The starting design was a 122-residue nanobody directed at a DUF6491 family protein from an unclassified Sphingomonas. All structures and binding effects described here came from computer models, and none was measured.

Target sequence: MRILLLAPIALLAVATGADSQSRPDELARATAGRIAGKPVSCVDPRLVDGPTVVGKQTLIYRQGRGRVWVNTLPEECLGLRFNAVPVVEMLNGEMCRNDSFTPVSPGAIPGGRCRLGSFTPYDRPKR

Starting nanobody: QVQLQESGGGLVQAGGSLRLSCAASGTIIRIIAMGWYRQAPGKEREFVATIASDGRTNYADSVKGRFTISRDNAKNTVYLQMNSLKPEDTAVYYCAVLATPGPRANFAALYWGQGTQVTVSS

The predicted pose of the binder on its target:
């Protein structure tokens, strides 16, 4: 099956890439000092910043100053580069496990469809 | 939530014209682009036209010179003026909206309309 027909509209997306470089230890840095909670299926996309892309299978979102969300994809996403912008198909105004997205990089042919995994929250302990 | 309302489809003879409209409503942080796709029976959905927030347009080769996309930013509405219609243009036409969900989001949300039927008789 060929690539989805979303490519032309995705190419008009402004490439606003936050971090042009993803460090090999970025996941460890983002979760340092935090404890993982129960994974959830959905998050409100209006409340999260990012994502930071780590490798081809991990997305890191931040919510406020305290919470980090880690989404580990069920499969590697070959078009997912450090500067990729995921274009996520929204069904009910939430961003959920198994939602489809297409990674788009400036000047590159859009990648194939990928799927989100669950969202694991990482919070600092209360003391 | 973003909701898309399409209108303007219908039956028209070859050579005729139709104007499609799509209004976006709901909680919209910032629209990056709006556009139109179409799907004929038994075929994959294909690109027709897009217009970016800065006014830049792109068209599929099959519609260049015949179709014109435009938008009214005050109404969050995109239009598709379809002239010189051919039977090959027969399809369900879908509005698409690409938006950023927040000011620091490095991802985009893609929303689809329910579609409006365009039928061009020979």
């Amino acid at each position: 099956m060929r690539i989805l027909l979303l490519a032309p509209i995705a190419l008009l997306a402004v490439a606003t890439g936050a971090d042009s470089q993803s460090r090999p230890d970025e996941l460890a840095r983002a979760t340092a000092g935090r404890i993982a909670g129960k994974p959830v299926s959905c998050v409100d996309p209006r409340l999260v910043d990012g994502p930071t892309v780590v490798g081809k299978q991990t997305l890191i979102y931040r919510q406020g100053r305290g919470r980090v969300w880690v989404n580990t994809l069920p499969e590697e996403c070959l078009g997912l580069r450090f500067n990729a912008v995921p274009v996520v198909e929204m069904l009910n105004g939430e961003m959920c496990r198994n939602d489809s997205f297409t990674p788009v990089s400036p000047g590159a042919i859009p990648g194939g469809r990928c799927r989100l995994g669950s969202f694991t929250p990482y919070d600092r302990p209360k003391r | 939530q973003v909701q898309l309302q399409e209108s303007g489809g219908g039956l028209v003879q070859a050579g005729g014209s139709l104007r499609l409209s799509c209004a976006a409503s709901g909680t919209i942080i910032r629209i990056i682009a709006m556009g139109w796709y179409r799907q004929a029976p038994g075929k994959e959905r294909e690109f027709v036209a897009t217009i970016a927030s800065d006014g830049r347009t792109n068209y599929a080769d099959s519609v260049k010179g015949r179709f014109t996309i435009s938008r009214d930013n005050a109404k969050n509405t995109v239009y598709l003026q379809m002239n010189s219609l051919k039977p090959e243009d027969t399809a369900v036409y879908y509005c698409a909206v690409l938006a950023t969900p927040g000011p620091r989001a490095n991802f985009a949300a893609l929303y689809w309309g329910q579609g409006t039927q365009v039928t061009v008789s020979s």

Residues are numbered sequentially along each chain, without an antibody numbering scheme. The nanobody sat with its CDR3 along a target strand, where the backbones of binder A108 and L110 hydrogen-bonded to target P86, V88 and M90. Binder F107 lay among nearby, largely nonpolar side chains, while R104 and N106 met the target loop at D49 and G50. Binder A33, Y37, F47, T50, L98 and W112 covered the target's hydrophobic N-terminal segment. Each variant was built on the best design so far, called the baseline, and compared with it.

## Variant 1: P101L+N106R

Binder P101 rested against target P45 and R46, while N106 touched target G17 and shared a backbone hydrogen bond with G50. The predicted effect of replacing both was strongly negative, and no reliable binding pose emerged. Losing proline's rigidity or adding a long cationic side chain may have disturbed CDR3.

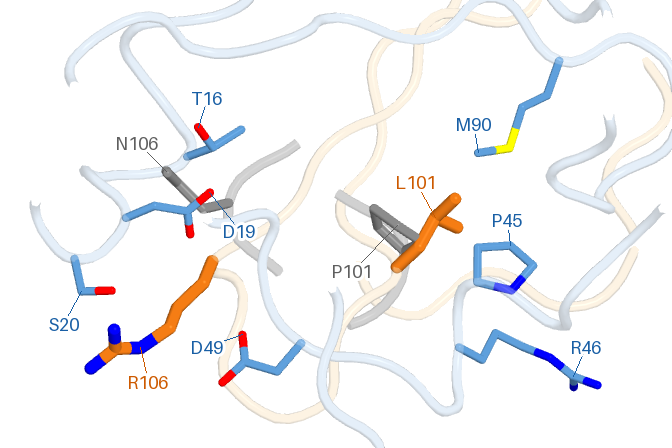
P101L+N106R near target P45, R46 and D49, with old side chains in gray, new ones in orange and target residues in blue. Each close-up shows one of several predicted models, with close polar atoms joined by dashes; some don't hold up in repeat predictions, and the text doesn't count them.

## Variant 2: R104K+F107P

Binder R104 formed a salt bridge with target D49 and a backbone hydrogen bond with G50. F107 nestled among target P45, V48, G50, P51, Y61, P86 and M95. The pair had a large negative predicted effect, leaving the complex uncertain. Lysine kept the charge, so proline was the likelier cause: it removed both an aromatic ring and a backbone NH.

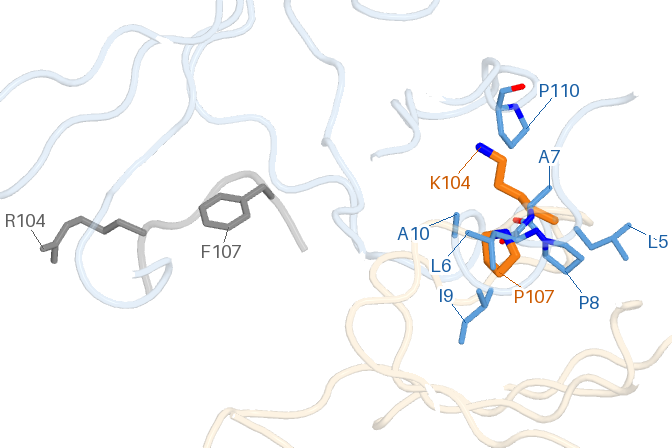
R104K+F107P overlaid on the baseline pose, with target residues L5 to A10.

## Variant 3: N58V+A108Q

Binder N58, in CDR2, had no lasting contact with the target, whereas A108 paired its backbone with target P86 and V88. The predicted effect was sharply negative, with no dependable pose. Polar glutamine may have suited the valine-rich strand poorly, although N58V could also have contributed.

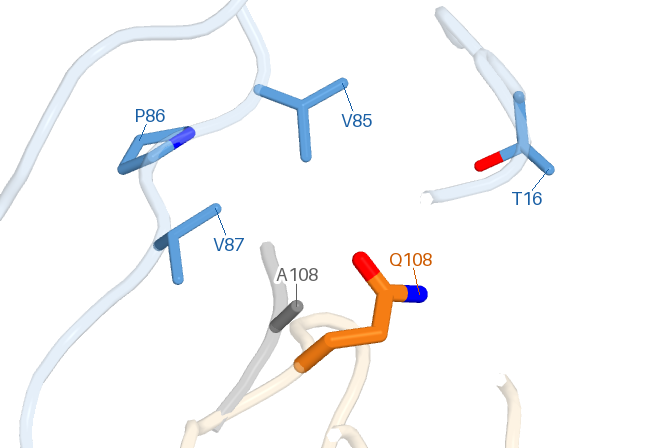
A108Q overlaid on the baseline pose, beside target V85, P86 and V87.

## Variant 4: I51T+P101G

Binder I51 made no regular target contact, and P101 leaned on target P45 and R46. These mutations produced a strongly negative predicted effect and no convincing complex. Glycine may have loosened CDR3, and threonine may have weakened the nanobody's own packing.

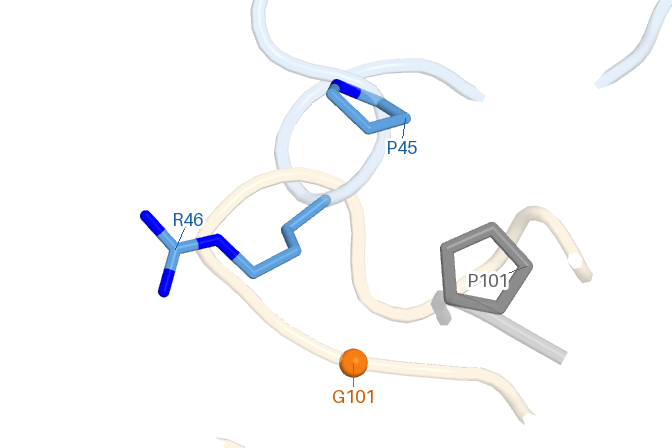
P101G overlaid on the baseline pose, near target P45 and R46.

## Variant 5: G35A+Y111N

Binder G35 only grazed target I9, while Y111 lay against target M90. The predicted effect was heavily negative, and the nanobody could not be placed with confidence. Asparagine offered little nonpolar surface to the methionine, but crowding by the new methyl group at position 35 was also possible.

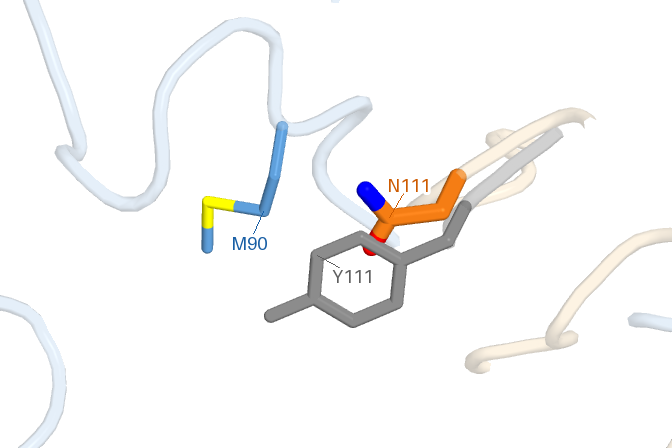
Y111N overlaid on the baseline pose, beside target M90.

## Variant 6: P101L+R104N+A108L

These mutations replaced the binder proline beside target P45 and R46, the arginine paired with target D49, and the alanine bonded to target P86 and V88. Their combined predicted effect was strongly negative. No trustworthy pose remained to separate them, though losing a loop constraint and a salt bridge together was a plausible cause.

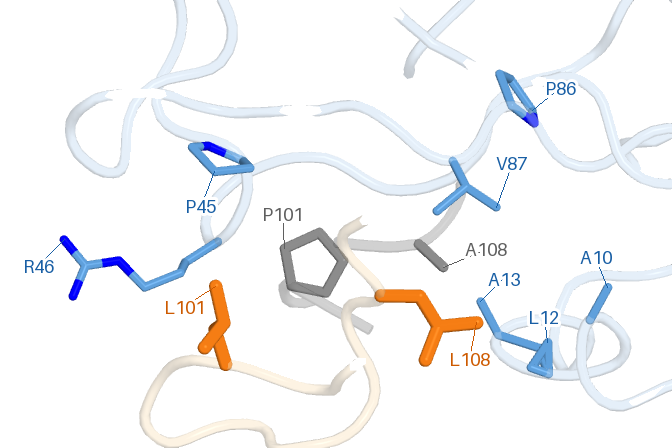
P101L and A108L with target residues including P45, R46, P86 and V87.

## Variant 7: I32N+A109L

Binder I32, in CDR1, brushed target L12 and A13, and A109 touched target M90. The predicted effect was strongly positive, and this variant became the baseline.

L109 reached target P45 as well as M90, while N32 made no persistent contact. The nanobody shifted: its I29 met target R46, P101 left that residue, and A33 and L98 lost contact with target L12 and A13, respectively. Leucine probably filled the nonpolar space between proline and methionine better than alanine had, but its share of the gain could not be separated from that of I32N.

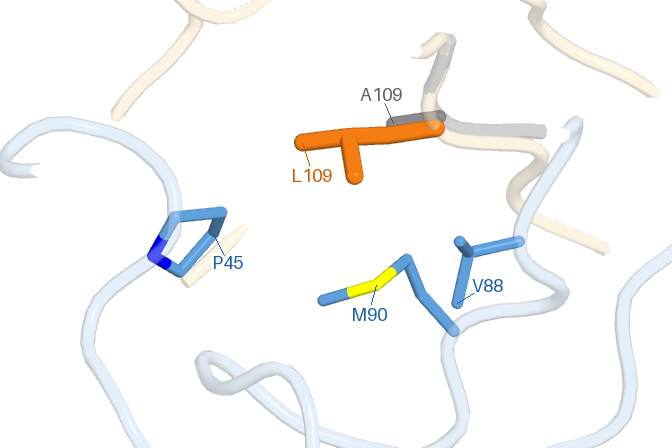
A109L among target P45, V88 and M90.

## Variant 8: A52T+G102R+A108L

Neither A52 nor G102 of the binder had a steady partner on the target, and A108 held target P86 and V88 through its backbone. Together the mutations had a positive predicted effect, and all three were carried forward into a new baseline.

R102 lay along target R46, L47, V48 and D49, hydrogen-bonding to the backbone of R46 and forming a salt bridge with D49. L108 kept the strand pairing and added packing against target V85 and V87, while T52 stayed out of contact. Binder R104 lost its salt bridge and backbone bond, and I29 left target R46.

Arginine at 102 thus appeared to take over the acidic partner while also covering the adjacent loop. Either this or the added hydrophobic packing could explain the gain. The result also suggested that A108L had not been the sole problem in variant 6.

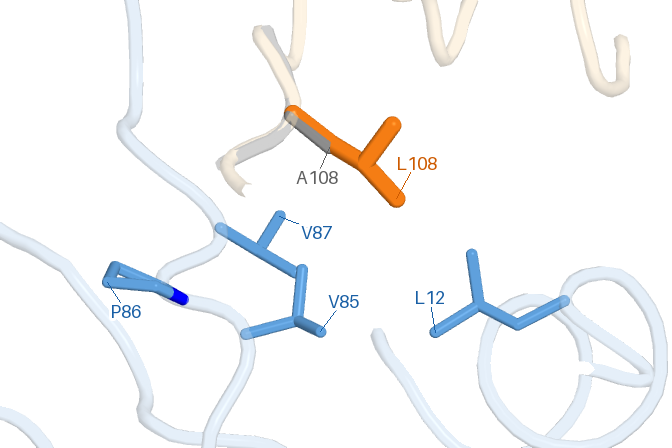
A108L near target V85, P86 and V87, with the previous binder overlaid on the new pose.

## Variant 9: L98F+L109I+Y111I

Binder L98 made only glancing contact with target V87, L109 spanned target P45 and M90, and Y111 also touched M90. Here the predicted effect was negative.

F98 packed against target I9 and V87, but I109 retained only M90, I111 had no steady contact, and binder L108 lost target V85. Isoleucine branches closer to the backbone than leucine and may have lacked the reach needed around P45 and M90.

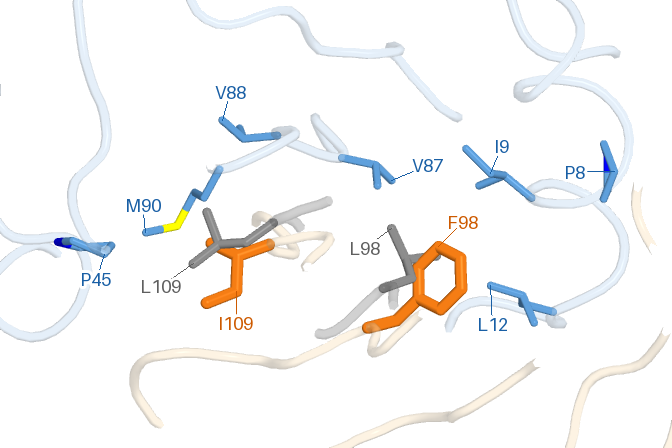
L98F and L109I with target I9, P45, V87 and M90.

## Variant 10: R104N+N106R+L109A

Binder R104 now only skimmed target D49 and G50, N106 kept its backbone bond to G50, and L109 bridged target P45 and M90. A large negative effect was predicted, with no credible pose. Returning to alanine presumably gave up the leucine's packing, though N106R had also been present when variant 1 lost its pose.

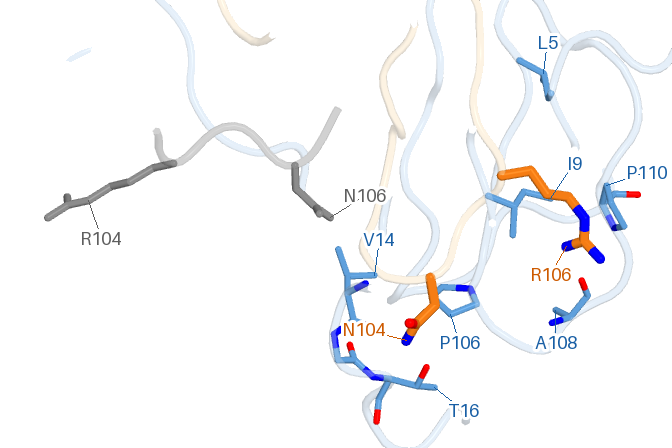
R104N and N106R overlaid on the baseline pose, with target residues including V14, A15 and T16.

## Variant 11: N106V+L109V+L110H

Binder N106 was bonded to target G50, and L109 touched target P45 and M90. L110 rested on target E89 and made backbone hydrogen bonds with V88 and M90. The predicted effect proved strongly negative.

In the shifted pose, V106 kept its bond and packed on target G50 and P51, but V109 lost P45. H110 gained a hydrogen bond to target E89 while losing the backbone bond to M90. The new contacts apparently did not offset the shorter strand pairing and reduced packing at 109.

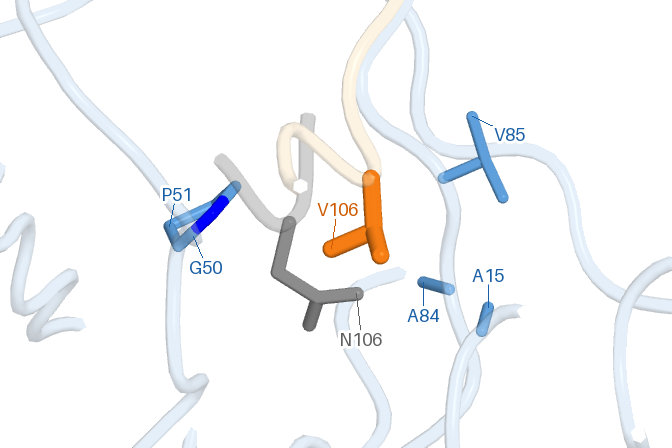
N106V near target G50, P51, A84 and V85.

## Variant 12: N32I+P101L+R102G

Binder N32 had no stable contact, P101 touched target P45, and R102 engaged the target loop from R46 to D49. For this combination, the predicted effect was markedly negative.

The pose moved, with I32 touching target V14 and L101 touching P45 and R46. G102 retained none of the arginine's contacts, and binder F107 lost target P86. Removing the arginine was a likely cause, although P101L had accompanied a large loss each time it appeared.

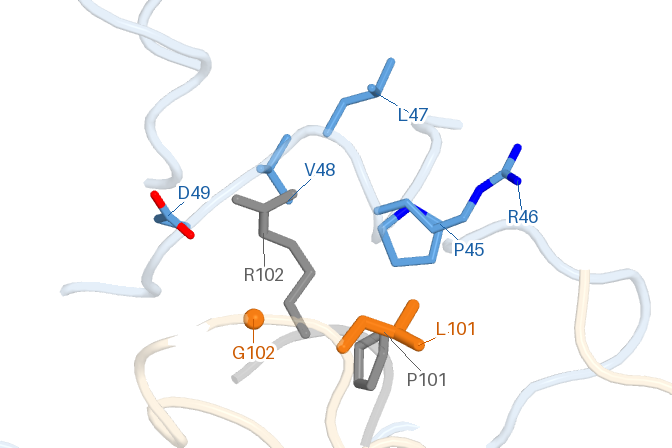
P101L and R102G beside the target stretch from P45 to D49.

## Variant 13: F107W+L108I

Binder F107 occupied the hollow lined by target P45, V48, P51, Y61, P86 and M95, while L108 covered target V85 and V87. Although both mutations were conservative, the predicted effect was strongly negative.

I108 kept the same contacts as leucine. W107 traded target V48 for V88 and hydrogen-bonded to the backbone of G50, and binder T27 came against target R46. These contacts did not readily explain so large a loss; the bigger ring or the branched isoleucine may have introduced strain.

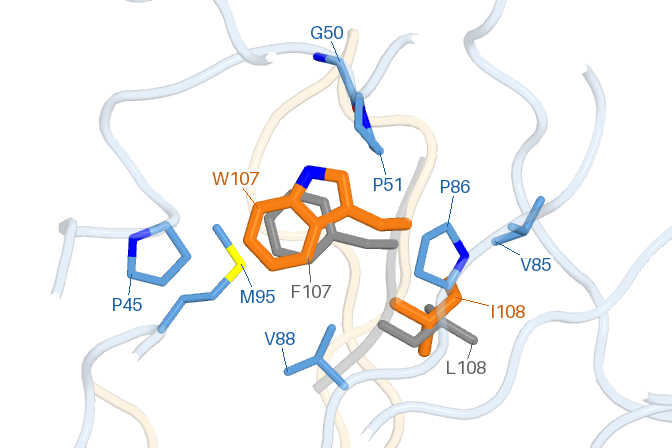
F107W+L108I among target P45, G50, P51, V85, P86, V88 and M95.

## Variant 14: T27V+N106R+Y111F

Binder T27 lightly touched target R46, N106 was bonded to the backbone of target G50, and Y111 rested on target M90. The three mutations gave a substantial negative predicted effect.

The nanobody shifted, none of the new residues held a steady contact, and binder L108 lost target V85. Valine had preserved the G50 bond in variant 11, so arginine may have been particularly awkward at 106, though it was never tested alone.

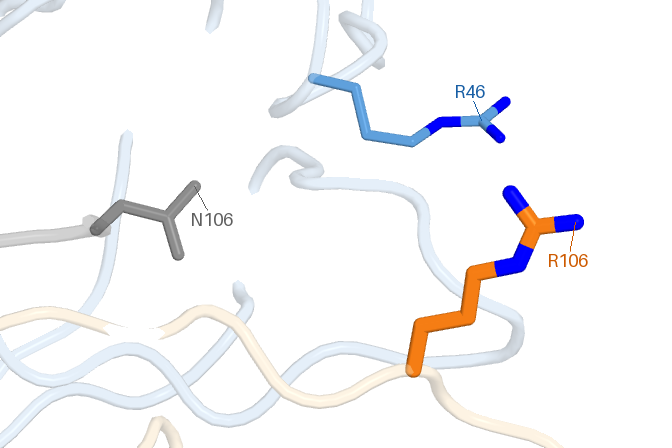
N106R with target R46, the previous binder overlaid on the new pose.

## Variant 15: R102E+F107Y

Binder R102 formed the salt bridge with target D49, and F107 filled the hollow around target P51, Y61 and M95. The predicted effect was severely negative, and no reliable pose was found. Glutamate would be expected to repel D49, while tyrosine may have forced a hydroxyl group into a mostly nonpolar space.

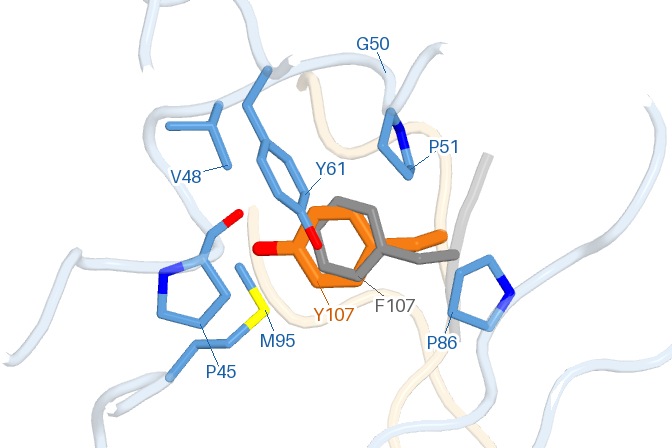
F107Y overlaid on the baseline pose, among target P45, V48, G50, P51, Y61, P86 and M95.

## The resulting design

The best design was variant 8, which carried I32N+A52T+G102R+A108L+A109L relative to the start. The overall predicted effect was strongly positive, and the interface was modelled with confidence. CDR3 supplied nearly all the steady contacts, joined by a salt bridge between framework E44 and target R2.

Final nanobody: QVQLQESGGGLVQAGGSLRLSCAASGTIIRINAMGWYRQAPGKEREFVATITSDGRTNYADSVKGRFTISRDNAKNTVYLQMNSLKPEDTAVYYCAVLATPRPRANFLLLYWGQGTQVTVSS

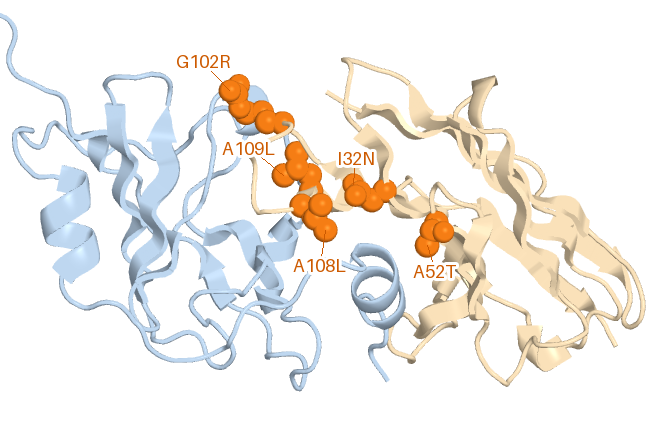
The whole final complex, with the target in pale blue, the binder in pale orange and side chains that differ from the start as orange spheres.

## What the target wants

The predictions favored a CDR3 whose backbone paired with target P86, V88 and M90 through binder positions 108 and 110, and with target G50 through 106. On that frame they favored phenylalanine at 107 in the nonpolar hollow, leucine at 108 over target V85 and V87, and leucine at 109 between target P45 and M90. Arginine at 102 suited the target loop ending at D49. The best design also kept P101 against target P45, L110 against E89 and Y111 against M90.

The predictions disfavored variants that replaced P101 or F107, removed or reversed the charge at 102, put arginine at 106, or placed a shorter or beta-branched side chain at 109. New contacts were not enough when existing packing or backbone bonds were lost. Because every variant combined mutations, these preferences remain inferences about individual positions.